Q: The target is a gamma-glutamylcyclotransferase family protein from Rubinisphaera, possibly just one domain of it: MADATTEYLFVYGTLKRGFCREIALSGQHFVAEVATQPEFHLVDCGSYPGLMRQQPGRSIRGELFAIQPRLWNKLDKIEGTDIGLYRRIPVQLLAPYDNLVVQTYEYLGNPASLRDCGDCWTKQKSG

The starting nanobody, numbered sequentially like the target, is: DVQLQASGGGSVQAGGSLRLSCVASQNISGFPRLGWYRQVPGSQRERVALILGDFIDYAGSVEGRFTISRDNAKNSIYLQMNNLKPEDSAVYYCRAANEGSYWGQGTQVTVSS

Structure prediction before any mutation:
Amino acid sequence: MADATTEYLFVYGTLKRGFCREIALSGQHFVAEVATQPEFHLVDCGSYPGLMRQQPGRSIRGELFAIQPRLWNKLDKIEGTDIGLYRRIPVQLLAPYDNLVVQTYEYLGNPASLRDCGDCWTKQKSG
Amino acid sequence: DVQLQASGGGSVQAGGSLRLSCVASQNISGFPRLGWYRQVPGSQRERVALILGDFIDYAGSVEGRFTISRDNAKNSIYLQMNNLKPEDSAVYYCRAANEGSYWGQGTQVTVSS
Repeated sequence: MADATTEYLFVYGTLKRGFCREIALSGQHFVAEVATQPEFHLVDCGSYPGLMRQQPGRSIRGELFAIQPRLWNKLDKIEGTDIGLYRRIPVQLLAPYDNLVVQTYEYLGNPASLRDCGDCWTKQKSG
Repeated sequence: DVQLQASGGGSVQAGGSLRLSCVASQNISGFPRLGWYRQVPGSQRERVALILGDFIDYAGSVEGRFTISRDNAKNSIYLQMNNLKPEDSAVYYCRAANEGSYWGQGTQVTVSS
């Protein structure tokens, strides 16, 4: 909406600072290292992770960014939302970032053969 | 167990200015989230201005007219409100959050046309 100048994104994989797609967030504001409420699990998709809802779930560690709303179109393309690889969802974070309106990308692939990454994805590509 | 005391509200004519203050009972330098919110009767409390670490975010309706700031030495949060409009009339609440969330008691701002 034209009234909003900032929206919030939780990232947990290749978009994180120091990870292979970090430049997609170039010029946006890193706020903090954060974690989700315990309603997810994280699967290893090879070169990128997938966040998926799970009950009971775990808190997933990641990063909170303040972004310009127009960036969503670029991020959606990177995440393949038009082909159903990921979809944007709201996510609840732990305090003190609870009750902040935050979105993230939920993996929509089949998890059946994929390994659990625990609470944090750490596969960093060297520069 | 942090208490916040809000003050500085009052009545002004449209175009006027007010400065709201919020004093915390302890050092706010460790608070990663500070803000001002407002509420009119019958509506949900809405965010006005937010400090998240180094980042400051304003509601679109107040951007350019309101300025949030902090003074860690005085354990205080401020909201400078310029060019006030009748639509800005509300009870204004300060908030500080770390692992807990703490709210001030509110201060009334009334802007007449």

A: All structures and outcomes here are computed, with each effect judged from a predicted interface and nothing measured in a lab.

Q: What does L52Y, in the binder's CDR2, do?

A: This variant is expected to be a much weaker binder. L52 packs against the target's Y8, V31 and Y97, and with tyrosine there the complex cannot be modelled reliably. The larger ring may not fit among those side chains.

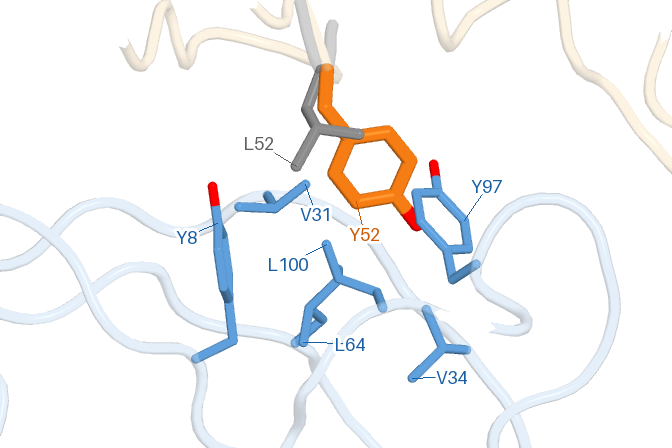
L52Y overlaid on the parent's pose near target Y8, V31 and Y97, with the old side chain gray, the new one orange and target residues blue. These views use one predicted model apiece and draw its polar contacts as dashes; only those that persist from model to model count as bonds in the text.

Q: And the smaller side chain of L52V?

A: Again the prediction is a far weaker binder, with no dependable placement on the target. Valine is hydrophobic but may be too short to reach the same patch. Together, the two mutations suggest a close size requirement.

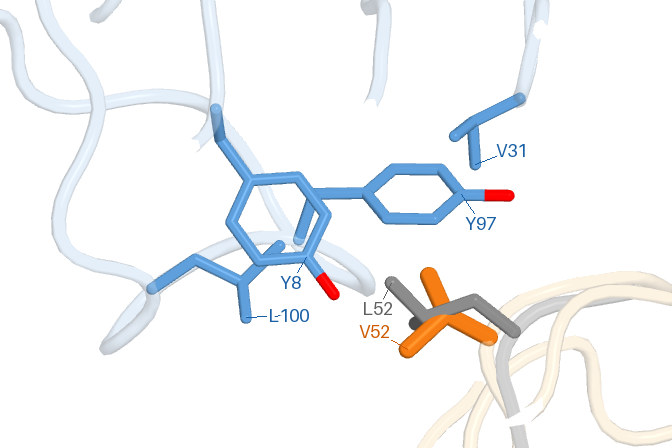
L52V with target Y8, V31, Y97 and L100.

Q: What about R33N in CDR1?

A: It is expected to be a stronger binder and becomes the parent sequence. R33 hydrogen-bonds to the backbone of target P96 and D98 and rests against P96. N33 keeps only the P96 hydrogen bond, but binder Y37 and R95 gain hydrogen bonds to target N99, and Y37 also packs against it. A shorter side chain may let this target loop settle closer.

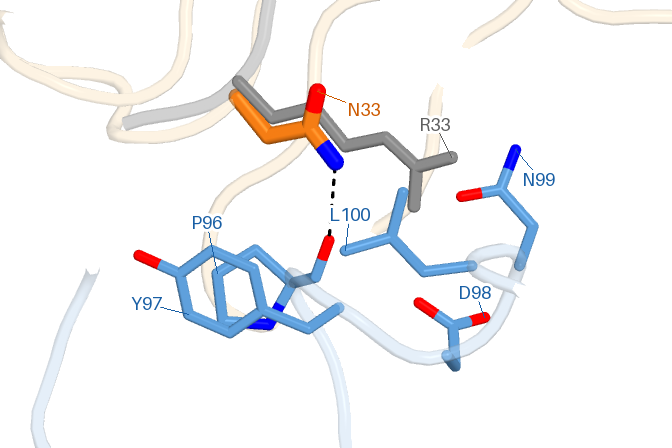
R33N beside the target loop from P96 to L100.

Q: How does G53N in CDR2 fare together with S101T in CDR3?

A: The pair is expected to make a stronger binder, and both are kept. G53 has no consistent contact, whereas N53 hydrogen-bonds to the target's V31 backbone and Y97. Neither serine nor threonine at 101 holds a steady contact at this stage. Binder Y37 stops packing on target N99, R95 loses its hydrogen bond there, and binder A97 leaves target P96. The new bonds from N53 plausibly outweigh these losses, though the two mutations cannot be separated here.

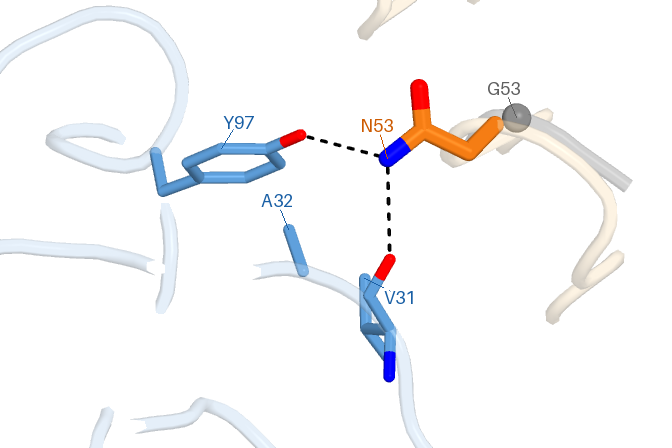
G53N with target V31, A32 and Y97.

Q: What happens with N53P plus E99T, the latter in CDR3?

A: A much weaker binder is expected. Proline rests against target Y97 but cannot make asparagine's two hydrogen bonds, while binder residue 99 only grazes target A95 either way. Binder N33 and L52 gain packing on target P96 and Y97, respectively, and L52 loses L100. The missing hydrogen bonds are a likely cause, but E99T could contribute.

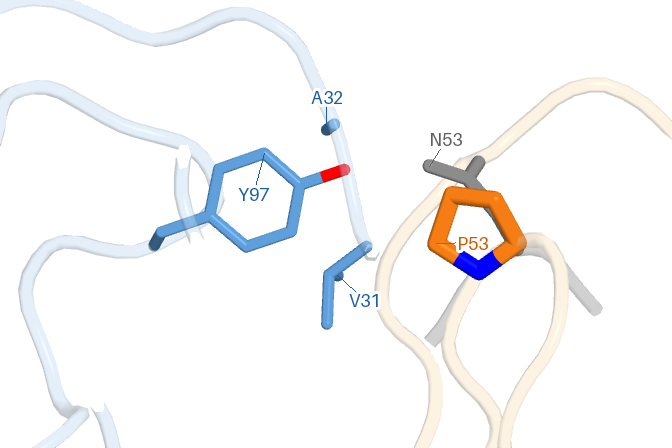
N53P with target V31, A32 and Y97.

Q: And R95L, at the base of the binder's CDR3?

A: That variant is expected to be a stronger binder, so it is the new parent sequence. Leucine packs against target N99 as arginine does. Meanwhile, binder Y37 gains a hydrogen bond to the N99 backbone, R47 gains one to the target's T6 backbone, and L52 packs against Y97 again. Replacing a long, charged side chain with a shorter, nonpolar one may help the surfaces fit together.

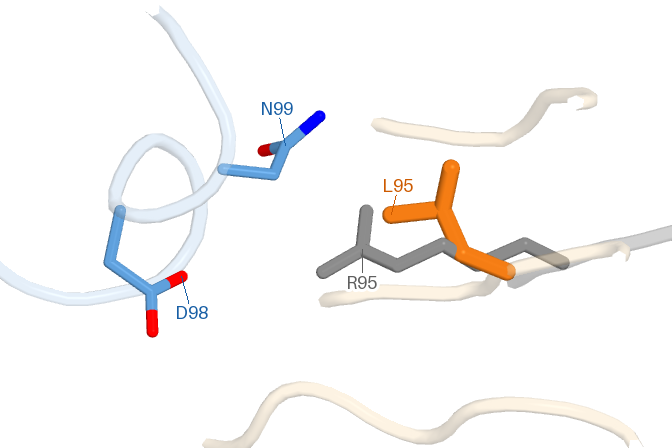
R95L with target D98 and N99.

Q: What is the effect of T101V?

A: It is expected to be a far weaker binder. In the current parent sequence, T101 hydrogen-bonds to target D98; with valine, no reliable complex emerges. Valine has nearly the same shape but a methyl in place of the hydroxyl, which suggests that this hydrogen bond matters.

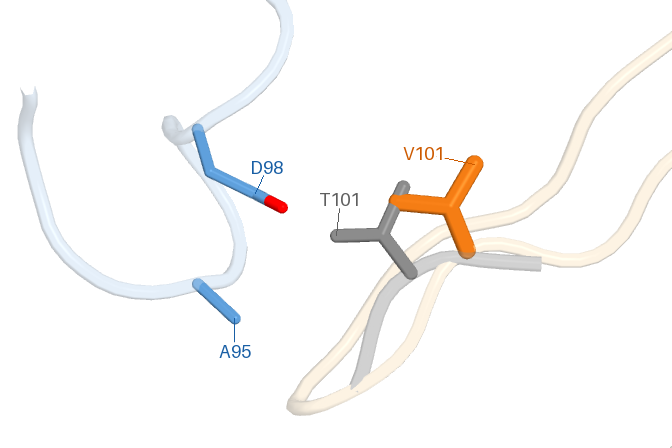
T101V with target A95 and D98.

Q: How about D57E in CDR2?

A: The predictions point to a much weaker binder. D57 hydrogen-bonds to target Y8, and the glutamate variant has no convincing binding position. The charge is unchanged, so the extra carbon probably misplaces the carboxylate.

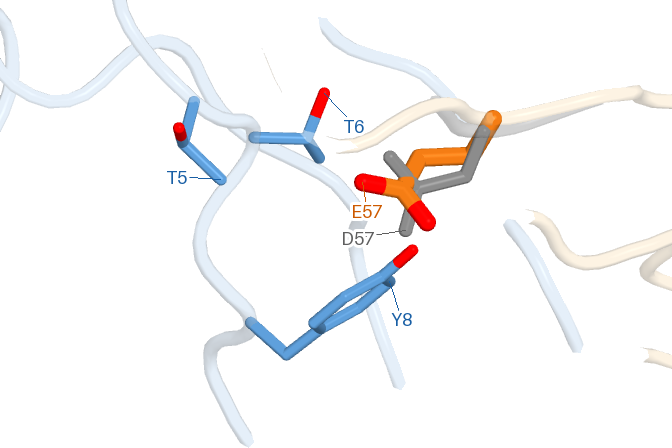
D57E overlaid on the parent's pose near target T5, T6 and Y8.

Q: What does L95T do in the binder?

A: Here the expected result is a far weaker binder. Threonine only brushes target N99, where leucine packs, and binder L52 loses target Y97. Since arginine also packs against N99, threonine seems too short for this position.

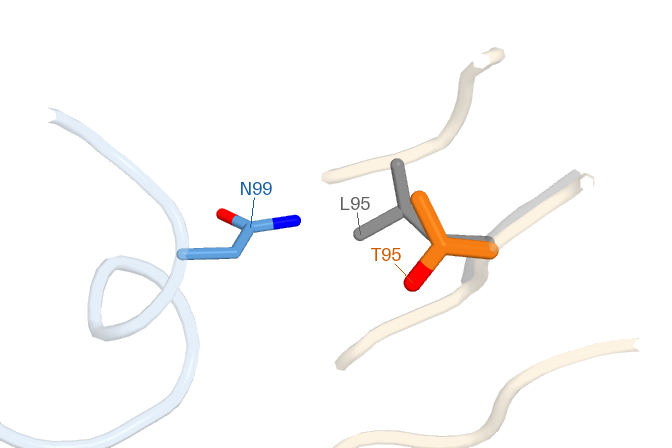
L95T with target N99.

Q: And F55S in CDR2?

A: This is expected to be a much weaker binder. The F55 ring lies against target T6, H29 and A66, and with serine the complex becomes uncertain. A small polar side chain presumably leaves that surface uncovered.

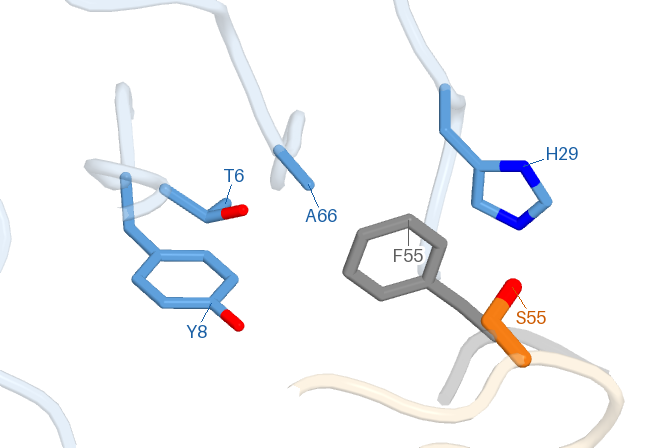
F55S overlaid on the parent's pose near target T6, Y8, H29 and A66.

Q: What comes of combining L52I and N53Y?

A: A far weaker binder is predicted. In the parent sequence, L52 packs against target Y8, V31, Y97 and L100, and N53 bonds to V31 and Y97. The variant cannot be placed with confidence. Either isoleucine's different branching or tyrosine's bulk could be responsible.

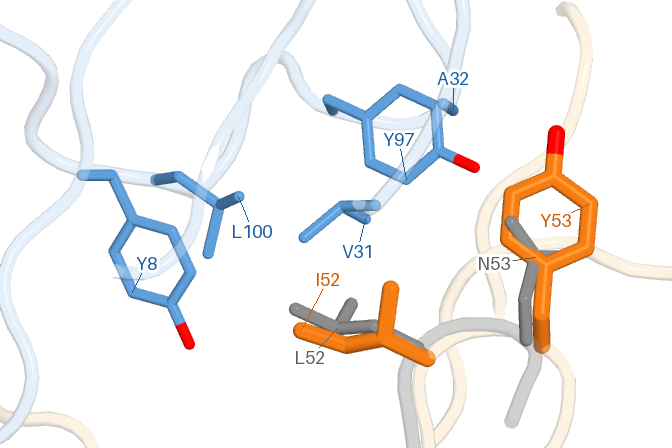
L52I and N53Y overlaid on the parent's pose near target Y8, V31, Y97 and L100.

Q: What about D57M?

A: It is expected to be a much weaker binder, and its arrangement on the target is unresolved. Methionine has no carboxylate to accept a hydrogen bond from target Y8. Taken with D57E, this suggests that both aspartate's chemistry and its short reach matter.

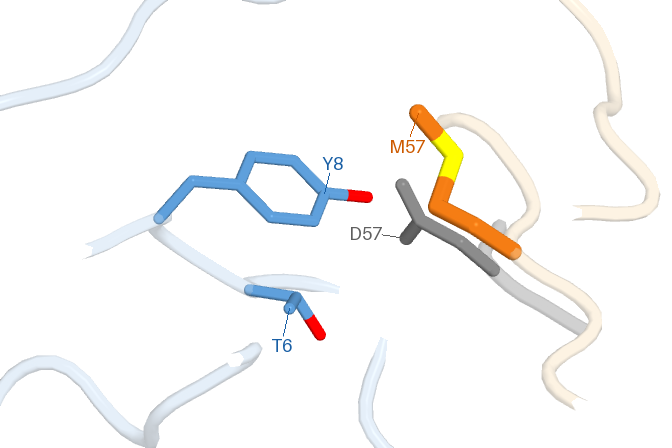
D57M with target T6 and Y8.

Q: How does F55L compare with the parent sequence?

A: The variant is expected to be a far weaker binder, again without a trustworthy complex. Leucine is hydrophobic, unlike serine, yet that is apparently not enough. Covering target T6, H29 and A66 may take a broad, flat ring.

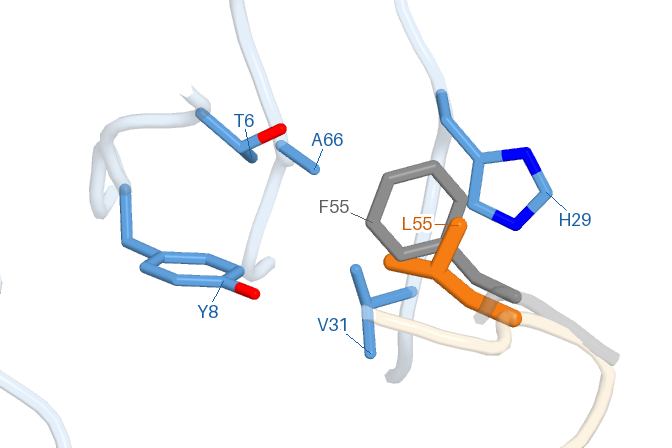
F55L with target T6, Y8, H29, V31 and A66.

Q: And N53F?

A: The expectation is a much weaker binder, with no secure placement. Phenylalanine cannot make asparagine's hydrogen bonds to target V31 and Y97, and its ring may crowd the site. That makes tyrosine a plausible cause of the earlier L52I and N53Y result.

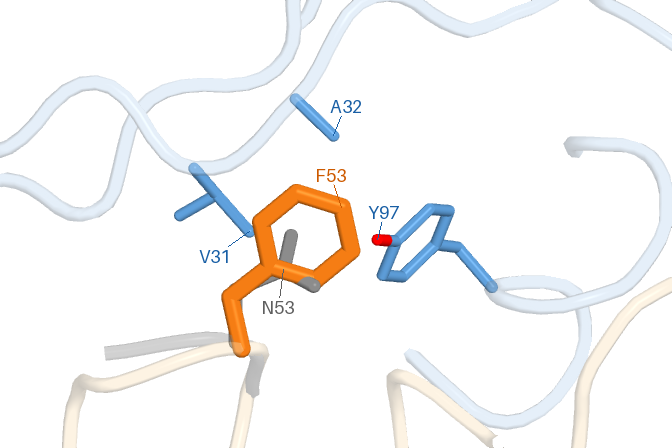
N53F overlaid on the parent's pose near target V31, A32 and Y97.

Q: What happens when L52I is paired with N53G?

A: This variant is expected to be a weaker binder, though the drop is smaller than with N53Y. I52 keeps all four of leucine's target partners, while G53 loses both hydrogen bonds. That points toward position 53, although isoleucine may carry a cost of its own. Glycine perhaps just leaves a gap where a ring would obstruct.

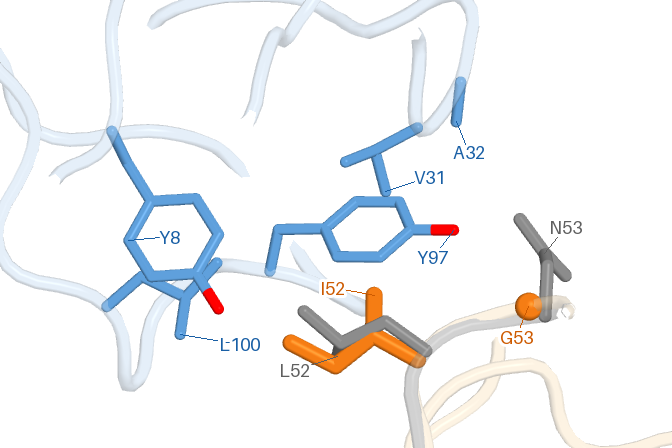
L52I and N53G with target Y8, V31, A32, Y97 and L100.

Q: What does A97W, in the binder's CDR3, do?

A: It is expected to be a far weaker binder. In the parent sequence, this alanine sits against target P96, and with tryptophan no credible complex is found. There is probably too little room for such a large side chain.

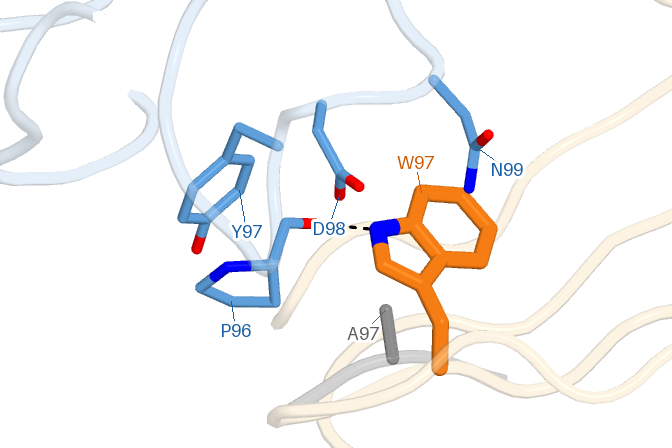
A97W with target P96, Y97, D98 and N99.

Q: And N33Q?

A: It is expected to bind about as well as the parent sequence, so N33 stays. Both amides hydrogen-bond to the target's P96 backbone and to N99, although with glutamine binder L52 loses target L100 and binder L95 loses N99. Unlike position 57, this one seems to tolerate an extra carbon.

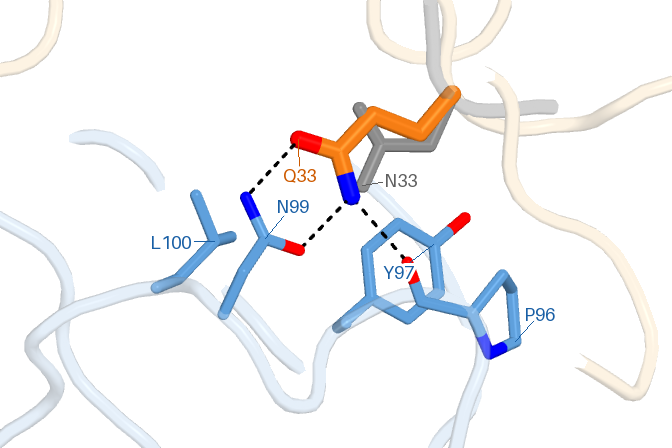
N33Q with target P96, Y97, N99 and L100.

Q: What about E99R in the binder?

A: This variant is expected to be a stronger binder, and the mutation is kept. Arginine, like glutamate, makes only glancing contact with target A95, so the contacts do not explain the gain. The charge reversal might suit a loop that carries target D98, but that is speculation.

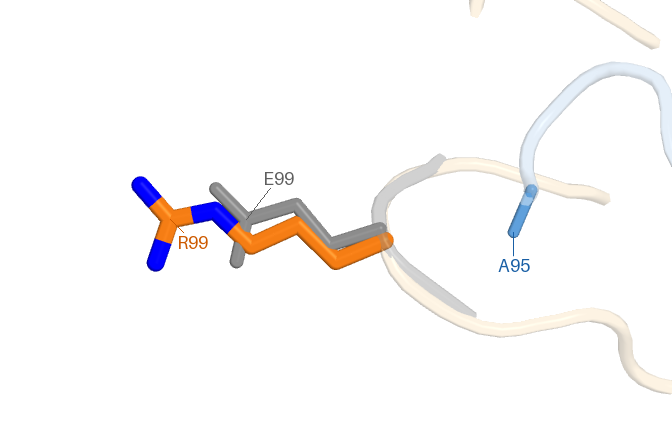
E99R with target A95.

Q: Which design is best overall?

A: The one carrying R33N, G53N, R95L, E99R and S101T. It has a confidently predicted interface and is expected to be a much stronger binder than the starting nanobody. Its sequence is: DVQLQASGGGSVQAGGSLRLSCVASQNISGFPNLGWYRQVPGSQRERVALILNDFIDYAGSVEGRFTISRDNAKNSIYLQMNNLKPEDSAVYYCLAANRGTYWGQGTQVTVSS

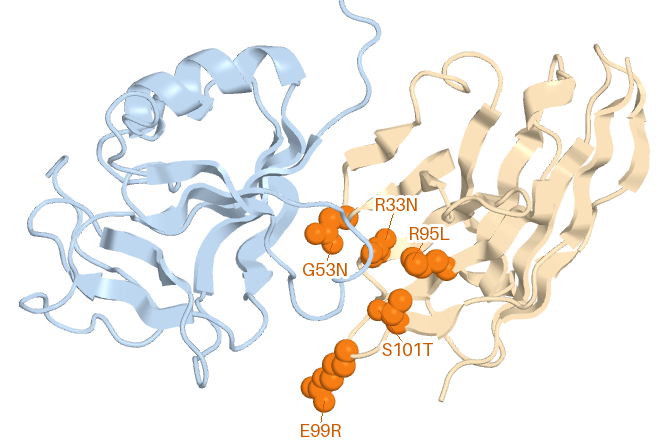
The whole final complex, with the target pale blue, the binder pale orange and the side chains that differ from the start as orange spheres.

Q: What does this target want from a binder?

A: The predictions favor a close fit in two neighboring areas. Over the target's strands, CDR2 supplies leucine at 52 against Y8 and V31, also reaching loop residues Y97 and L100, and phenylalanine at 55 against T6, H29 and A66. Asparagine at 53 hydrogen-bonds to target V31 and Y97, and aspartate at 57 to Y8. Binder D54, R47 and G60 add hydrogen bonds to target H29, T6 and T5, respectively, though these positions are untested.

Along the target loop from P96 to N99, they favor an amide at binder position 33, leucine at 95, a small residue at 97 and threonine's hydroxyl at 101, supported by binder P32 and Y37. Arginine is preferred to glutamate at binder position 99, for unclear reasons.

They disfavor rings at binder positions 52, 53 and 97, shorter side chains at 52 and 95, and loss of the ring at 55 or the hydrogen bonds at 53, 57 and 101. Even conservative mutations such as L52V, D57E and T101V are predicted to weaken binding sharply, so length and shape appear to matter as much as chemical class.